Designing a minibinder for a Phenylobacterium Hpt domain-containing protein

Target sequence: MDDALVEVRRQFRQRCSGDLRALRSAMREPRGIAATSFQTMVHRISGIAGTLGFPELGAAAVEVDRDFSRDAEISLAGLQRLEIALAEVAEPPGDLSAR

Starting binder: SESLDFAFEYYKDIFSKGKQEELIKEVEKVEEIPEELKKELKEVLEEMIKDPGSKKAFAKFLLLLINNDDVFVFVPP

The predicted pose of the binder on its target:
Amino acid sequence: MDDALVEVRRQFRQRCSGDLRALRSAMREPRGIAATSFQTMVHRISGIAGTLGFPELGAAAVEVDRDFSRDAEISLAGLQRLEIALAEVAEPPGDLSAR
Amino acid sequence: SESLDFAFEYYKDIFSKGKQEELIKEVEKVEEIPEELKKELKEVLEEMIKDPGSKKAFAKFLLLLINNDDVFVFVPP
Repeated sequence: MDDALVEVRRQFRQRCSGDLRALRSAMREPRGIAATSFQTMVHRISGIAGTLGFPELGAAAVEVDRDFSRDAEISLAGLQRLEIALAEVAEPPGDLSAR
Repeated sequence: SESLDFAFEYYKDIFSKGKQEELIKEVEKVEEIPEELKKELKEVLEEMIKDPGSKKAFAKFLLLLINNDDVFVFVPP
């Protein structure tokens, strides 16, 4: 794989660490998931994560992004799926660390 | 990594059809994008127009998007 593309994946994983913190913060605040900055974050993840080789993260983000587009209430389950997927990308996987 | 290679081929086909020129026009319309960032993005898109096979140019494009996603919400993917 080209060194430039390896760097893209590395930087995306680092970005996901910040995104995970932002998601967790938004979930703790009553109006946090309504903030434009959070919606922007979700929209970008939904558009790029699959391209970078993270299809579960992309799928989770697409579902949340779709709810924003329809002005639908964002479900807790949808947010939790997105959180799990972000954690898998950003944090050492428990499976890999435990083994 | 294999996903990136497949994505590159997909975007190479799209970009060879002139979609970069359309994106450059949309970028110029968005006042929220800082002028320095507009310049960087336009330079990368121009590079991709000249050489659709450049993985380095494609990677630069993706890095700009990743690192500035709060700004690019107003730019079509």

All structures and binding effects here are inferred by computation, not observed.

1. Problem: The starting binder is the first parent. Its Leu65, in helix 4, packs against target Ile48. What's the predicted binding outcome of L65V? Solution: An improvement, so this design becomes the parent. Val65 only grazes target Arg44, but binder Leu4 gains a backbone hydrogen bond with target Thr51. The shorter side chain may let the binder settle differently.

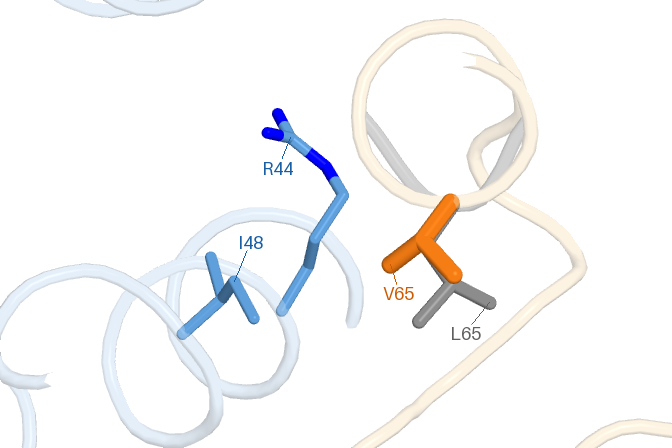
L65V near target Arg44 and Ile48, with the old side chain gray, the new one orange and target residues blue. In every panel, a dashed line is a polar contact in that particular model; the text goes by what most predictions agree on, which may be fewer bonds.

2. Problem: Binder Ile66 packs against target Val8, Gln11 and Phe12, while Val73 in helix 5 brushes target Gly47 and Ile48. How do I66S and V73A look for predicted binding? Solution: Very poor, with no reliable binding arrangement. Small, polar serine probably leaves a hydrophobic patch uncovered, though neither change is tested alone.

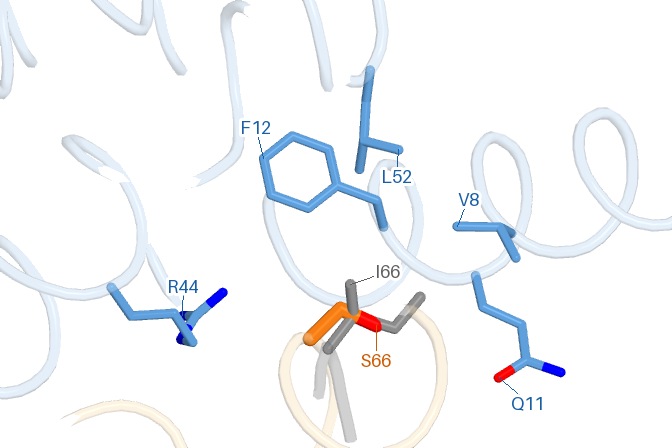
I66S near target Val8, Gln11 and Phe12.

3. Problem: Binder Phe72, in helix 5, rests on target His43. Can F72Y be regarded as beneficial for modelled target engagement? Solution: No, it is detrimental. Tyr72 keeps His43 and adds target Thr40, so the contacts leave the decline unexplained.

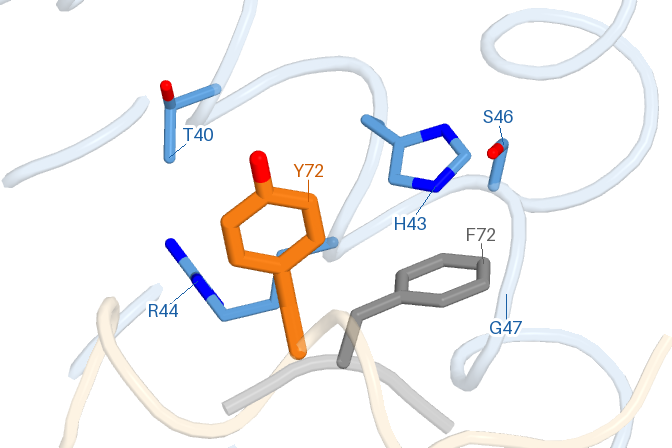
F72Y near target Thr40 and His43.

4. Problem: Binder Leu4, in helix 1, packs against target Arg9 and Leu52, Asp69 forms salt bridges with target Arg15 and Arg44, and Phe74 has no lasting contact. Would L4F, D69E and F74M be a predicted gain or loss? Solution: A large loss, leaving placement uncertain. A bulkier ring or longer acid may fit badly, but the causes cannot be separated.

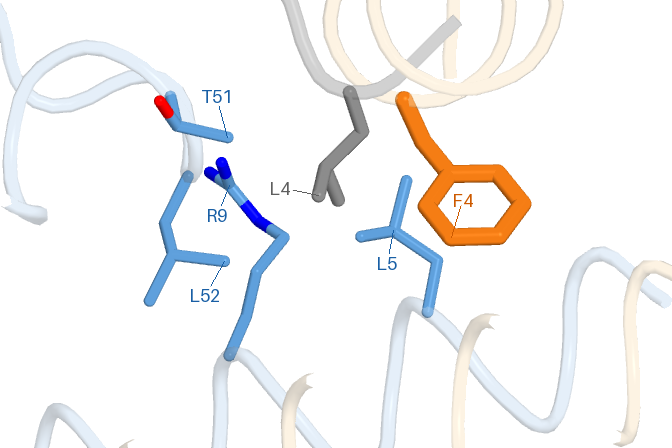
L4F near target Arg9 and Leu52.

5. Problem: Binder Asp5 (helix 1), Val27 (helix 2) and Lys56 (helix 4) lack steady target contacts. What's the computed binding outcome of D5F, V27S and K56E? Solution: A severe reduction, with no dependable placement. Contacts offer no explanation; the binder's own fold may suffer.

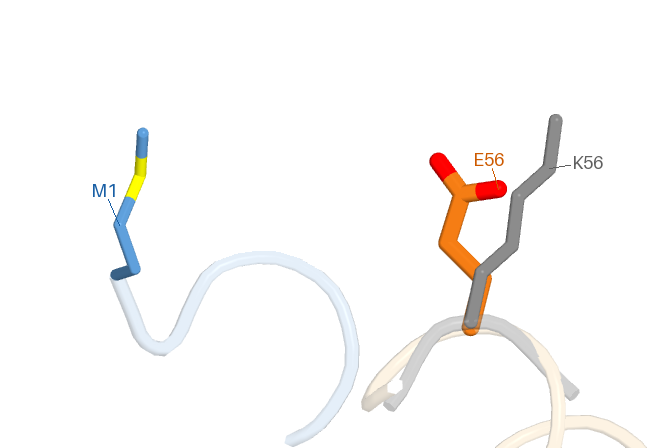
K56E near target Met1.

6. Problem: Binder Ala7 brushes target Thr51, Phe72 rests on target His43, and loop residue Pro76 makes no steady contact. How do A7V, F72Y and P76F look? Solution: Promising: predicted binding improves, giving a new parent. Val7 grazes target Leu5 and Thr51, Tyr72 packs against His43 and Arg44, and Phe76 brushes His43. The binder shifts: its Leu4 loses earlier contacts, while Tyr10 and Tyr11 reach target Thr51 and Gly47, respectively. Tyr72's value apparently depends on its surroundings.

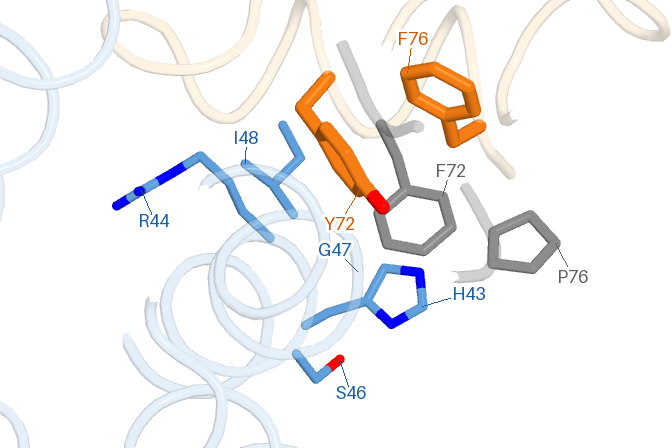
F72Y and P76F near target His43 and Arg44.

7. Problem: Binder Leu63 and Ile66 both contact target Val8 and Gln11, Ile66 also covers Phe12 and Ile48, and Tyr72 lies against His43 and Arg44. Can L63K, I66V and Y72K be considered beneficial? Solution: No, they are predicted to be highly detrimental, and no clear complex emerges. Lysines near the target's arginines and reduced hydrophobic coverage are plausible causes.

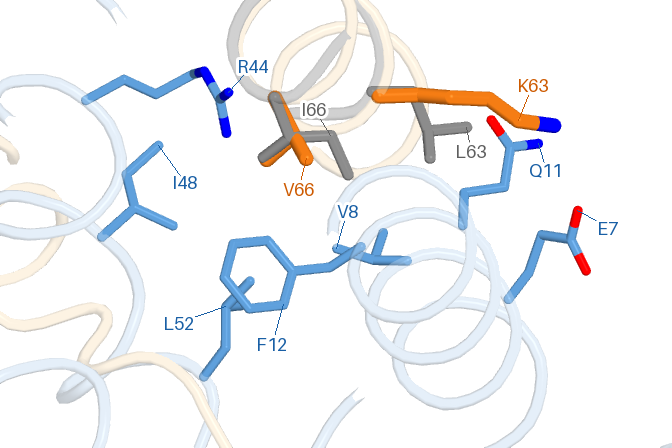
I66V and L63K overlaid on the parent's pose, near target Val8, Gln11 and Phe12.

8. Problem: Binder Ala59 grazes target Ala4 and Val8, Val65 grazes Arg44 and Ile48, and Asp69, in helix 5, pairs with Arg15 and Arg44. Would A59V, V65L and D69S be a gain or a loss? Solution: A predicted gain, carried forward. Val59 and the restored Leu65 keep those light contacts, while Ser69 hydrogen-bonds to Arg44. Binder Ile66 trades target Val8 and Gln11 for packing against Arg15 and Leu52, which may outweigh the lost salt bridges.

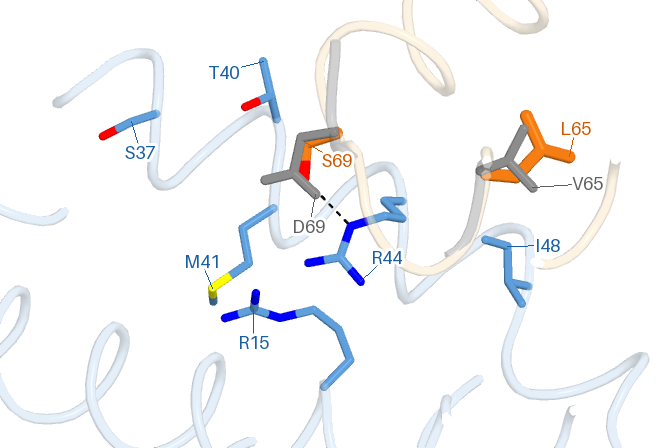
D69S and V65L near target Arg15, Arg44 and Ile48.

9. Problem: Binder Lys55, in helix 4, has no persistent target contact. What's the modelled binding outcome of K55E? Solution: No meaningful shift, so the parent stays. Glu55 approaches the like-charged target Asp2, perhaps offsetting a new hydrogen bond between Asp2 and binder Leu4's backbone.

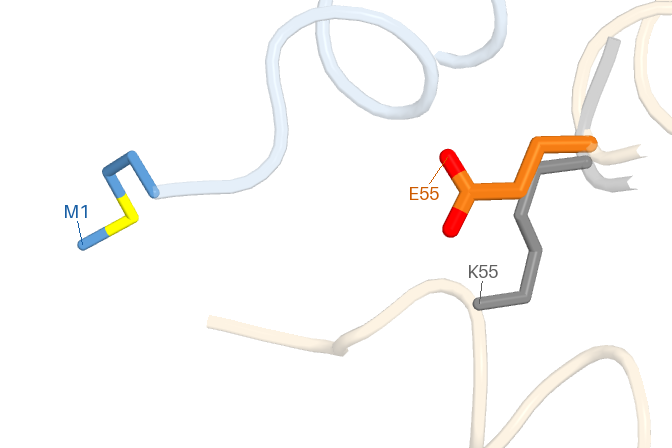
K55E near target Met1.

10. Problem: Binder Ser1 has no steady contact, while Ser69 touches target Thr40 and hydrogen-bonds to Arg44. How do S1T and S69D look? Solution: Poor; predicted binding deteriorates. Thr1 brushes target Arg9 and the salt bridges return, but binder Ile66 loses its packing against target Arg15 and Leu52. This again suggests that packing matters more here than charge pairing.

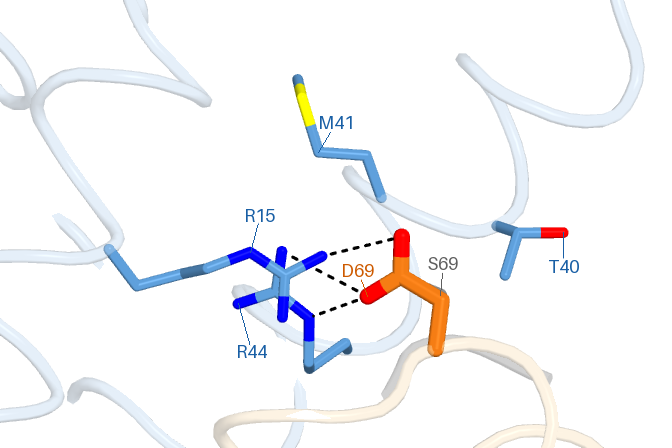
S69D near target Arg15, Thr40 and Arg44.

11. Problem: Binder Leu63 contacts target Val8 and Gln11, Ile66 sits against Phe12, Arg15, Ile48 and Leu52, and Tyr72 covers His43, Arg44 and Ile48. Can L63Y, I66F and Y72L be regarded as beneficial? Solution: No, they are strongly detrimental in the prediction, which finds no convincing placement. The new rings may crowd helix 4's contact face, while leucine offers less surface than tyrosine.

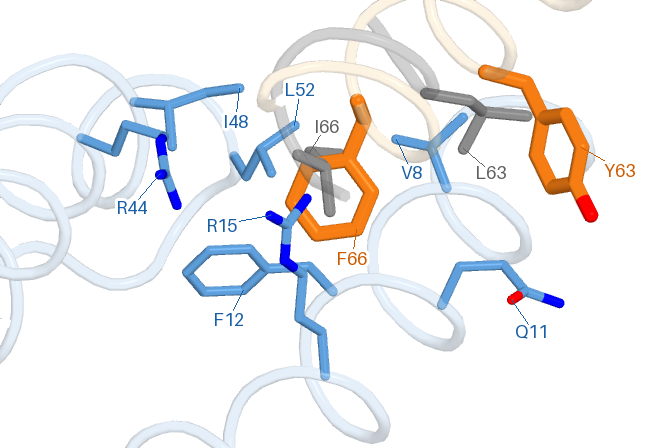
I66F and L63Y near target Val8, Gln11 and Phe12.

12. Problem: Binder Phe6, in helix 1, lacks steady contacts, and Asn67, in helix 4, hydrogen-bonds to target Gln11. Would F6G and N67Q be a gain or a loss? Solution: A computed gain, and the next parent. Gly6 stays out of contact and Gln67 keeps the bond. Contacts don't explain the gain, though glutamine generally suits helices better than asparagine.

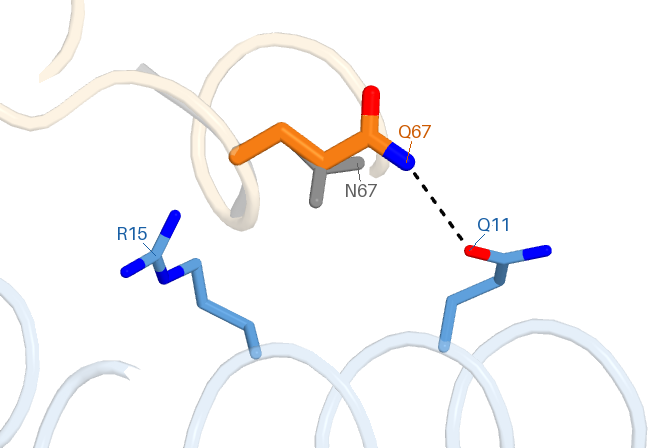
N67Q near target Gln11 and Arg15.

13. Problem: Binder Asp5 makes no lasting target contact. What's the predicted binding outcome of D5E? Solution: No meaningful shift, and the change is dropped. Glu5 nears target Asp2, but any repulsion seems weak.

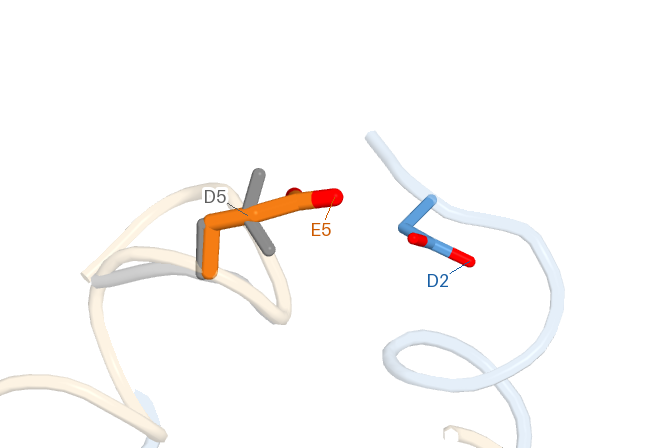
D5E near target Asp2.

14. Problem: Binder Ser1 grazes target Arg9, Leu4 touches Met1, and Tyr11, in helix 1, packs against Thr51 and hydrogen-bonds to it and to Gly47's backbone. How do S1A, L4V and Y11R look? Solution: Very poor; modelled binding deteriorates sharply. Val4 packs against target Leu5, while Ala1 and Arg11 hold no steady contact. Losing tyrosine's ring and hydroxyl is a likely contributor.

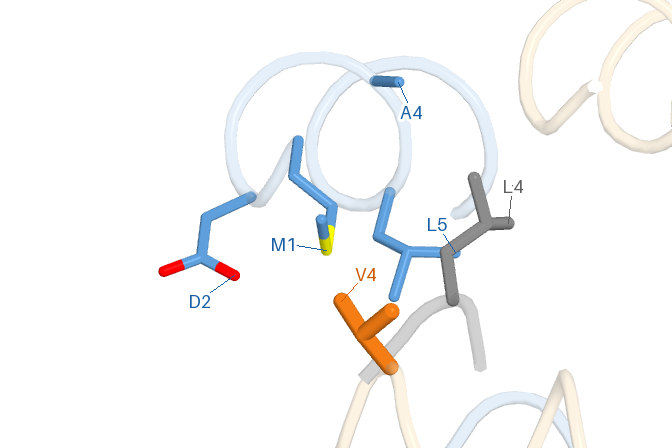
L4V near target Met1 and Leu5.

15. Problem: Binder Lys17, in helix 2, has no steady contact, Val73 packs against target Thr40, and Phe76's backbone hydrogen-bonds to target His43. Can K17R, V73A and F76Y be considered beneficial? Solution: Yes, they are predicted to help, and all carry forward. Arg17 remains uninvolved, Ala73 brushes Thr40 and His43, and Tyr76 keeps the bond. No contact clearly explains this, but tolerance of Ala73 points toward I66S as design 2's problem.

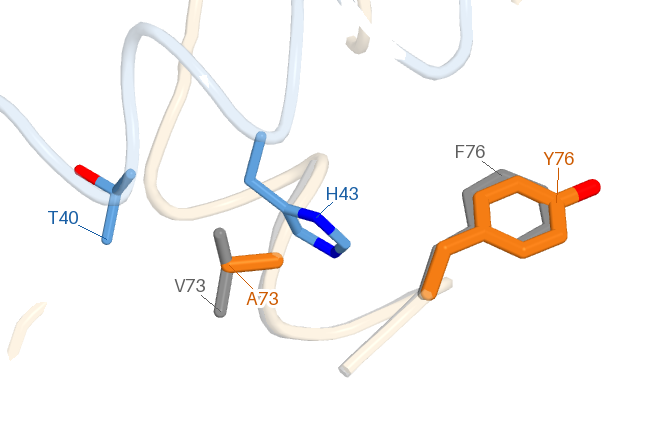
V73A and F76Y near target Thr40 and His43.

16. Problem: Binder Tyr11 bonds to target Thr51, Leu63 contacts Val8 and Gln11, and Tyr72 covers His43, Arg44 and Ile48. Would Y11H, L63F and Y72W be a gain or a loss? Solution: A heavy predicted loss, with no trustworthy arrangement. Histidine may fall short of Thr51, or the larger residues may crowd the interface.

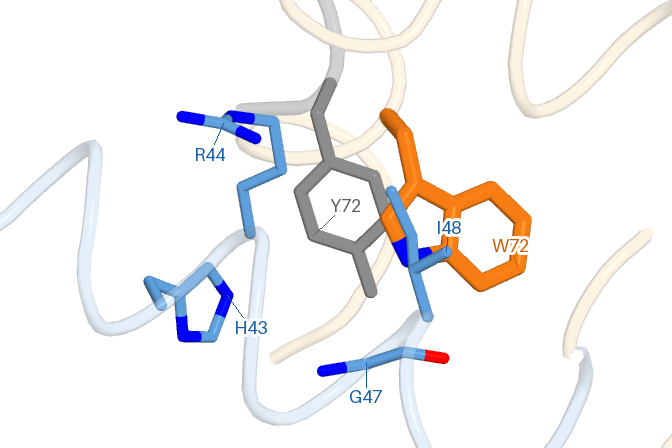
Y72W near target His43, Arg44 and Ile48.

17. Problem: Binder Glu2, in the opening loop, grazes target Asp2, Leu5 and Arg9, Leu4 touches Met1, and Tyr72 covers His43, Arg44 and Ile48. What's the computed binding outcome of E2K, L4V and Y72F? Solution: A large reduction. Lys2 contacts target Arg9 and Thr51, Val4 adds Leu5, and Phe72 adds Gly47, but binder Ile66 loses its packing against Arg15. These contacts hardly explain so steep a drop; L4V, shared with design 14, is one suspect.

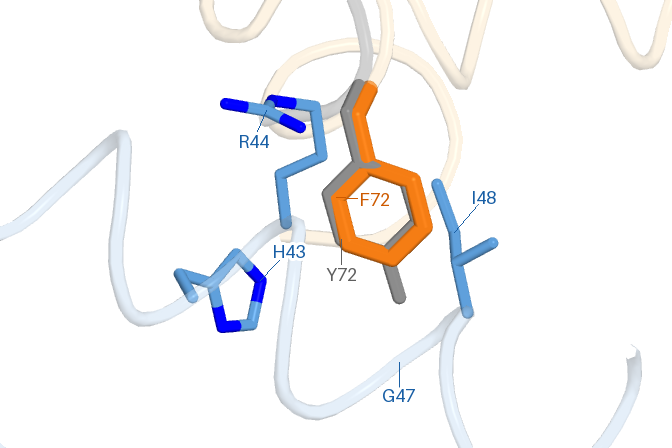
Y72F near target His43, Arg44, Gly47 and Ile48.

Design 15 is the best overall, with a confidently modelled interface and predicted binding far better than at the start. Its sequence is: SESLDGVFEYYKDIFSRGKQEELIKEVEKVEEIPEELKKELKEVLEEMIKDPGSKKAFVKFLLLLIQNSDVYAFVYP

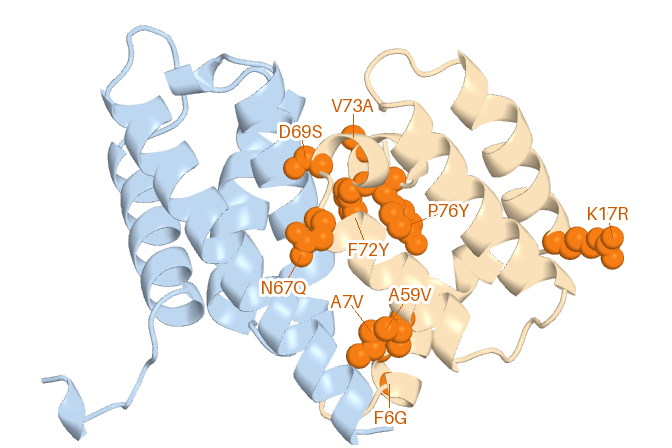
The final complex, with the target pale blue, the binder pale orange and side chains that differ from the start as orange spheres.

The predictions favor medium-sized aliphatic side chains on binder helix 4: Val59 and Leu63 against target Val8, and Ile66 against Phe12, Arg15, Ile48 and Leu52. Beside them, they favor an amide at binder position 67 for target Gln11, and small, neutral Ser69 for Arg44, even at the cost of salt bridges. Aromatic residues flank this center, with binder Tyr10 and Tyr11 on target Thr51, and Tyr72 across His43, Arg44 and Ile48.

They argue against shrinking or enlarging binder Ile66, putting charge or rings at position 63, and replacing Leu4, Tyr11 or, once the binder has shifted, Tyr72. These cautions come from combined changes, so each position's share remains uncertain.